User: A phenylalanine on one of the target's helices sits right in the binding site. What surrounds it, and how does the binder meet it?

The target is a RusA family crossover junction endodeoxyribonuclease from Lactobacillales: MKFVIDIEPKPQARHRSTIKNGRISTYEDKEMKFWKKNLAYLINAQKPECWANCALKMVITFFIRPPQYISKVKKNQEALEAESMLVMVKPDLDNYEKALMDAINGICYYDDGQVAKKSARKIYSNNPRIEFEISKI

The starting design is a 74-residue minibinder: QRHRRRRRAREFTEEELREYMKDMMEYIMEFAKKAKKGGPSREKVRSFMSNVFIFLFFIAEAFERMRRRRRRRQ

Expert: Every structure and binding effect described here is computed, and none is measured. That residue is the target's Phe34, and the binder surrounds it with Tyr20, Met24 and Tyr27 from its first helix and Asn51 and Phe55 from its second. The target's Lys30, Glu31, Lys33 and Lys37 form a charged rim, while its Asn38, Tyr41 and Leu42 lie farther along the helix.

User: Each step is compared with the incumbent, the best design so far. What does R10S do in the binder's opening loop?

Expert: Predicted binding is unchanged. Arg10 only grazes the target's Asn44 and serine makes no lasting contact, so there seems little to lose. The starting design remains the incumbent.

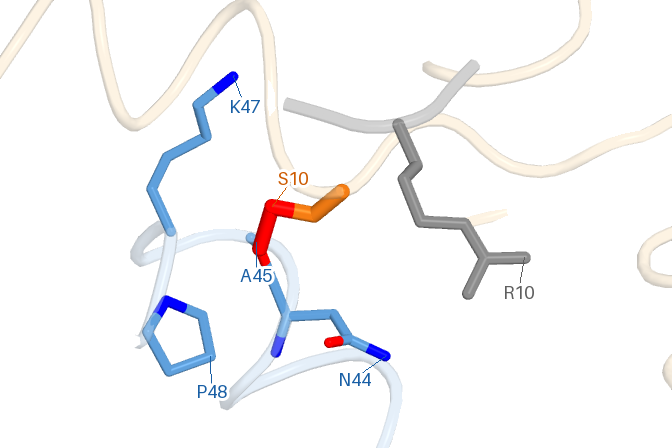
R10S near the target's Asn44, Ala45, Lys47 and Pro48, with the old side chain gray, the new one orange and target residues blue. The close-ups each come from a single predicted structure, whose polar contacts are dashed; the text follows the consensus of the predictions, so the two can differ.

User: And F55L, in the second helix?

Expert: Predicted binding is reduced, and the replacement is dropped. Phe55 rests against the target's Phe34, whereas the leucine design has no reliable pose. A broad aromatic ring may suit that neighbor better, but the new contacts cannot be read.

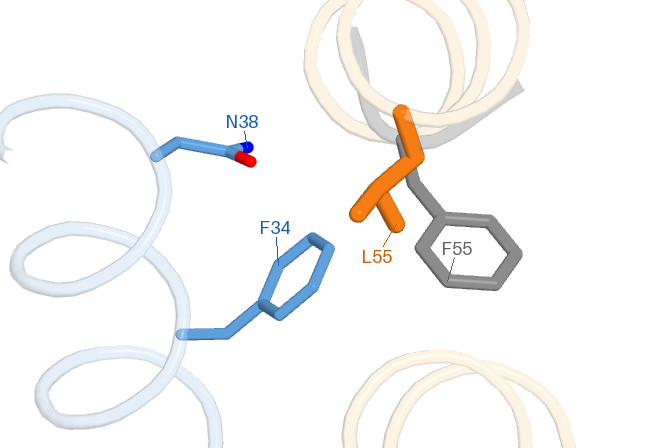
F55L with the target's Phe34 and Asn38.

User: What about Y20H, in the first helix?

Expert: The modelled interface holds level, so Tyr20 stays. Like tyrosine, histidine lies against the target's Phe34 and Lys37 and hydrogen-bonds to its Asn38, and it also touches its Tyr41. Either polar ring apparently does the job.

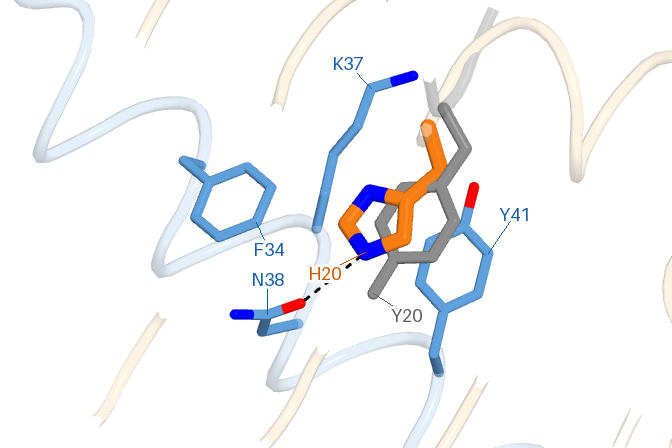
Y20H among the target's Phe34, Lys37, Asn38 and Tyr41.

User: How does A9I fare in the loop?

Expert: It leaves predicted binding unchanged and is not kept. Ala9 touches the target's Lys47, while isoleucine meets its Ala45 instead, which looks like an even trade.

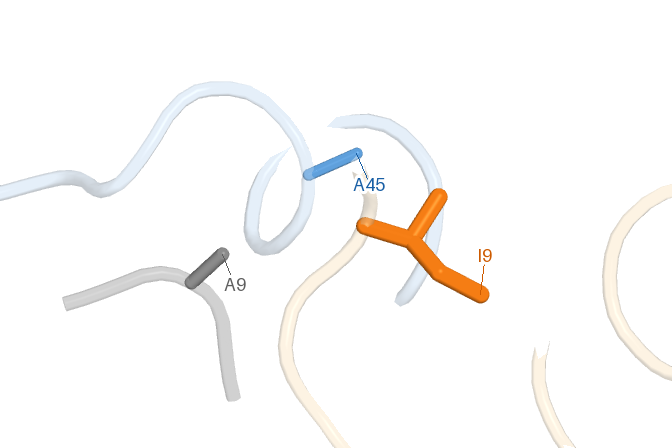
A9I beside the target's Ala45, with the old binder overlaid on the new pose.

User: What happens with E61V, in the second helix?

Expert: Again predicted binding is unchanged. Neither glutamate nor valine makes steady contact with the target in this design, and Glu61 stays.

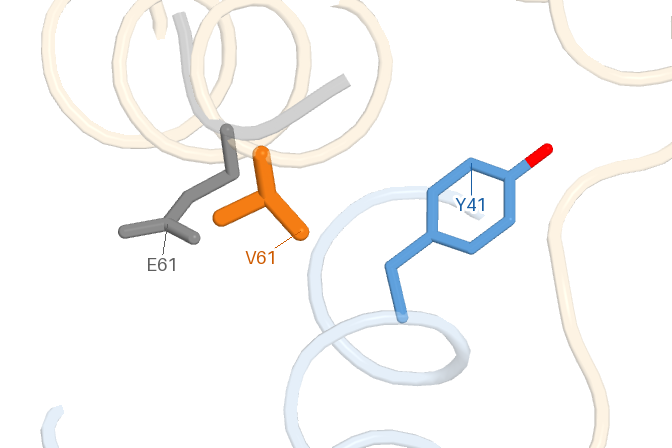
E61V near the target's Tyr41.

User: And E26Q, in the first helix?

Expert: The modelled interface comes out about even, and the incumbent stands. Glu26 leans on the target's Lys30, which glutamine hardly reaches. The pose shifts: the binder's Asp23 loses its salt bridge to the target's Lys37, while its Asn51 gains a hydrogen bond to the target's Asn38. These changes may offset each other.

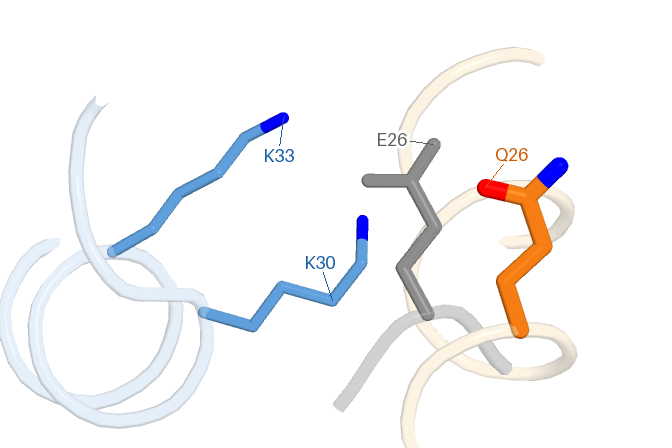
E26Q with the target's Lys30 and Lys33.

User: What does F58A do in the second helix?

Expert: Predicted binding is improved, making this the new incumbent. Phe58 contacts the target's Tyr41 and Leu42; alanine keeps only Tyr41, and the binder's Glu61 now hydrogen-bonds to that tyrosine. The gain comes despite a lost salt bridge between the binder's Lys44 and the target's Glu31. Perhaps the large ring crowds this spot and a methyl group lets the helix settle.

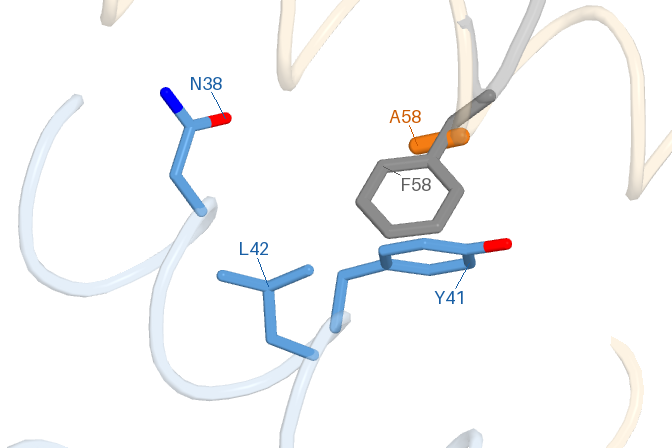
F58A with the target's Asn38, Tyr41 and Leu42.

User: What about Q1G, at the binder's N-terminus?

Expert: Predicted binding is unchanged, and Gln1 remains. Neither residue engages the target in any lasting way.

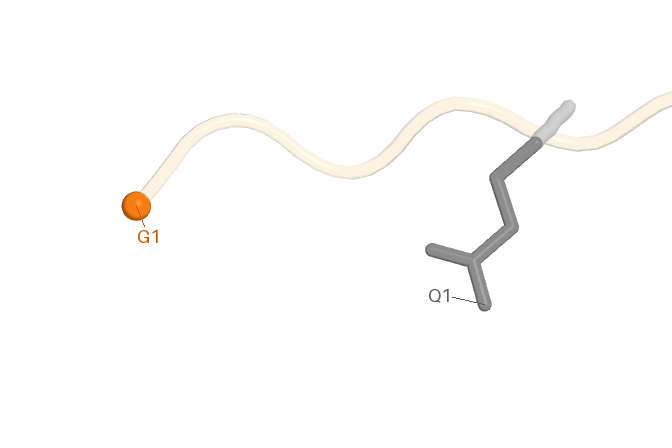
Q1G with the old binder overlaid on the new pose and no target residue near enough to draw.

User: And R7Q, in the same loop?

Expert: The modelled interface is no better or worse, so Arg7 stays. Arginine touches the target's Glu49 and glutamine finds no stable partner, suggesting that this contact contributes little.

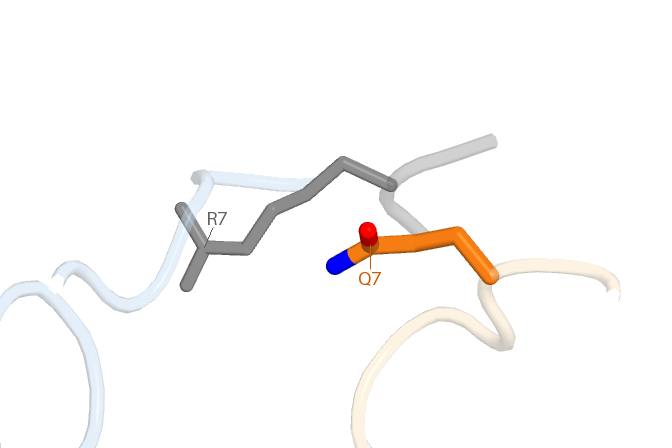
R7Q with the old binder overlaid on the new pose and no target residue within drawing range.

User: How does H3F+N51Q do, with one replacement in the loop and one in the second helix?

Expert: The modelled interface improves, and both enter the incumbent. Position 3 has no steady target contact before or after. Gln51 keeps asparagine's contact with the target's Phe34 and its backbone-mediated hydrogen bond with the target's Asn38. It also reaches the target's Trp35, touching it and hydrogen-bonding to its backbone, and the binder's Lys44 regains its salt bridge. The longer amide is a plausible cause, but neither replacement is tested alone.

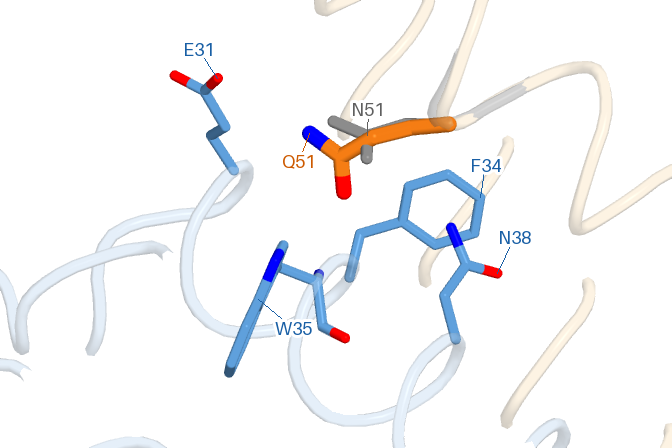
N51Q with the target's Glu31, Phe34, Trp35 and Asn38.

User: What about E26L+F55M, one in each helix?

Expert: Predicted binding is sharply reduced, and both are discarded. Leucine gives up Glu26's contact with the target's Lys30. Methionine still meets the target's Phe34 and adds its Asn38, but the binder's Tyr20 no longer nestles against the target's Phe34 and Lys37. Losing the charge, the ring or both could be responsible.

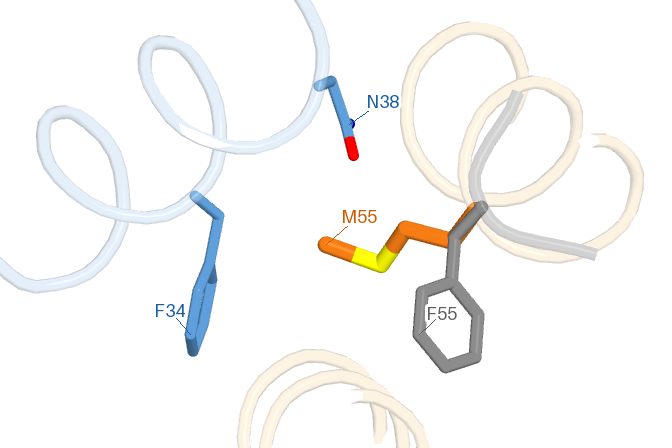
F55M with the target's Phe34 and Asn38.

User: What does E26Q do on the present incumbent?

Expert: This time predicted binding is reduced, so Glu26 stays. Both side chains lie against the target's Lys30, but glutamine lacks the complementary charge. Since the same replacement is neutral on the starting design, any benefit from that charge seems to depend on the rest of the binder.

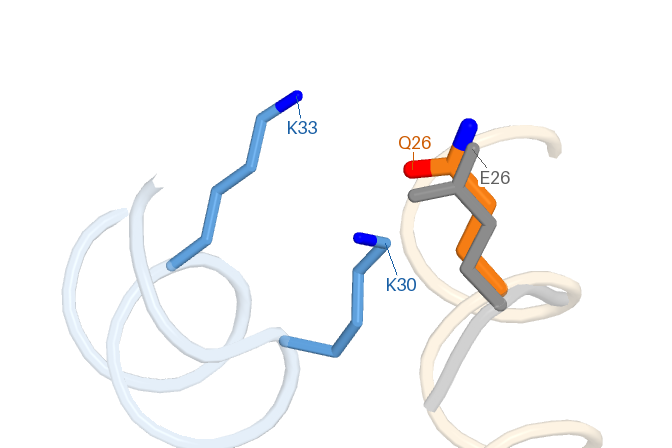
E26Q beside the target's Lys30 and Lys33.

User: And R46Q, in the second helix?

Expert: The modelled interface deteriorates, and Arg46 is retained. It forms a salt bridge with the target's Glu8 and lies along the target's Arg65 despite their like charges. Glutamine loses the bridge and only brushes that arginine. The attraction and packing probably outweigh the repulsion.

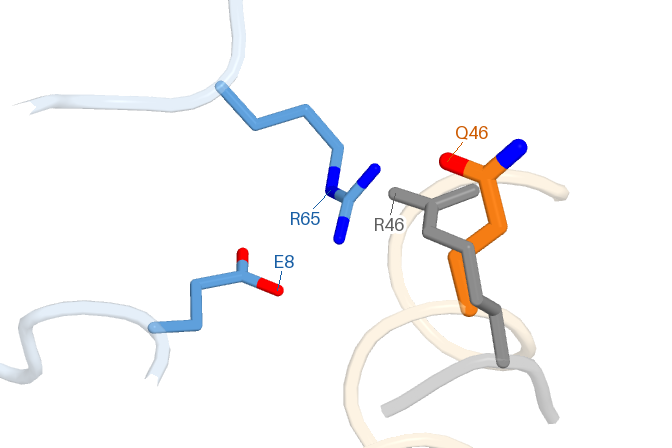
R46Q with the target's Glu8 and Arg65.

User: How does E61I fare?

Expert: Predicted binding is greatly improved, giving a new incumbent. Glu61's hydrogen bond to the target's Tyr41 gives way to isoleucine resting on the target's Ala45. The binder's loop also engages, with Ala9 meeting the target's Lys47, and Phe12 and the Arg10 backbone meeting its Asn44. Meanwhile the binder's Gln51 leaves the target's Trp35, and its Lys44 bridge goes.

A nonpolar side chain plausibly suits Ala45's methyl group. Yet valine brings no gain earlier, so isoleucine's extra reach, or the intervening replacements such as F58A, may be needed.

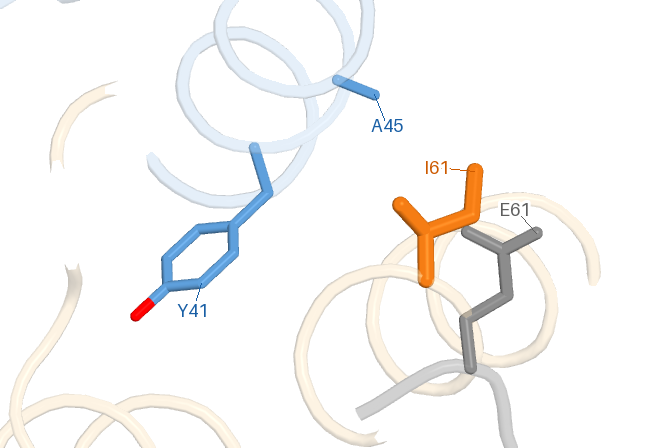
E61I with the target's Tyr41 and Ala45.

User: What happens with F12M, in the loop?

Expert: The modelled interface deteriorates badly, so Phe12 stays. Its ring contacts the target's Tyr41, Asn44 and Ile107, while methionine keeps only Tyr41. The binder's Glu16 and Leu17 also lose their hold on that tyrosine, and its Arg10 loses the hydrogen bond to Asn44. The rigid ring seems to anchor this whole stretch.

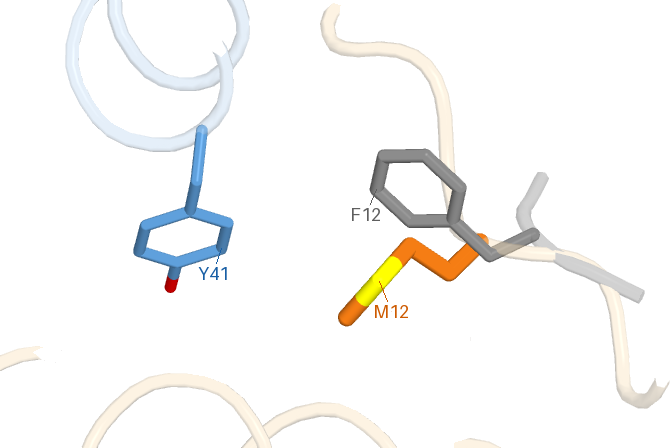
F12M beside the target's Tyr41, with the old binder overlaid on the new pose.

User: And M24G, in the first helix?

Expert: Predicted binding is reduced by a wide margin, and Met24 is kept. Methionine presses on the target's Phe34, which glycine scarcely touches, and the binder's more distant contacts with the target's Asn44 disappear too. Glycine probably leaves a cavity and may also loosen the helix.

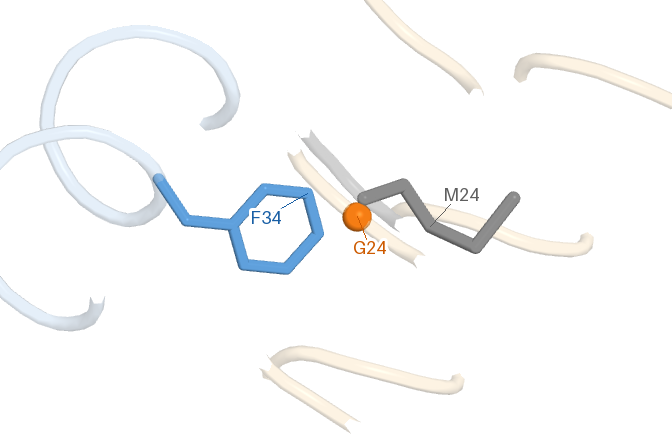
M24G with the target's Phe34.

User: Which design comes out best overall?

Expert: The one carrying H3F+N51Q+F58A+E61I. Its predicted binding is far better than the starting design's, and its interface is modelled with confidence.

Its sequence is: QRFRRRRRAREFTEEELREYMKDMMEYIMEFAKKAKKGGPSREKVRSFMSQVFIFLFAIAIAFERMRRRRRRRQ

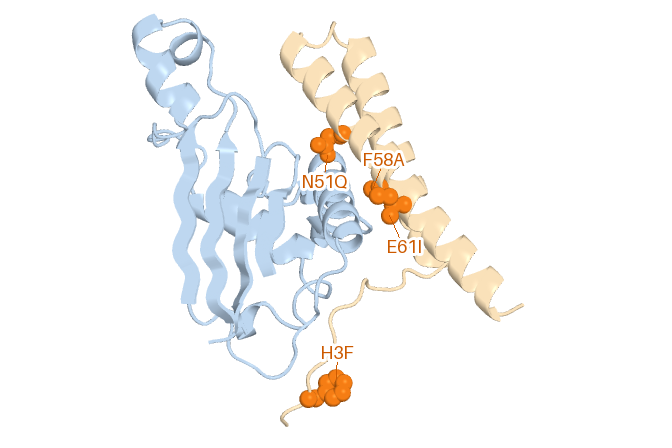
The whole final complex, with the target pale blue, the binder pale orange and side chains that differ from the start as orange spheres.

User: So what does this target want from a binder?

Expert: The predictions favor close packing around the target's Phe34 and Tyr41. Around Phe34, the binder offers Met24, Tyr27, Phe55 and a polar ring at position 20, either tyrosine or histidine, that hydrogen-bonds to the target's Asn38. The binder's Gln51 bonds there too, though its benefit is seen only alongside Phe3, and its Ile54 covers the target's Ile7 and Leu42.

Around the target's Tyr41, the models prefer an aromatic ring at binder position 12 and a small residue at 58, with isoleucine at 61 reaching the target's Ala45. At the rim they favor complementary charges: the binder's Glu26 with the target's Lys30, and its Arg46 with the target's Glu8. The binder's Asp23 likewise pairs with the target's Lys33 and Lys37, though it is never replaced.

The single replacements tried at binder positions 1, 7, 9 and 10 make little difference. The predictions argue against giving up the rings at 12 and 55, cutting Met24 back to glycine, keeping a bulky ring at 58, or neutralizing Glu26 or Arg46 in the improved design.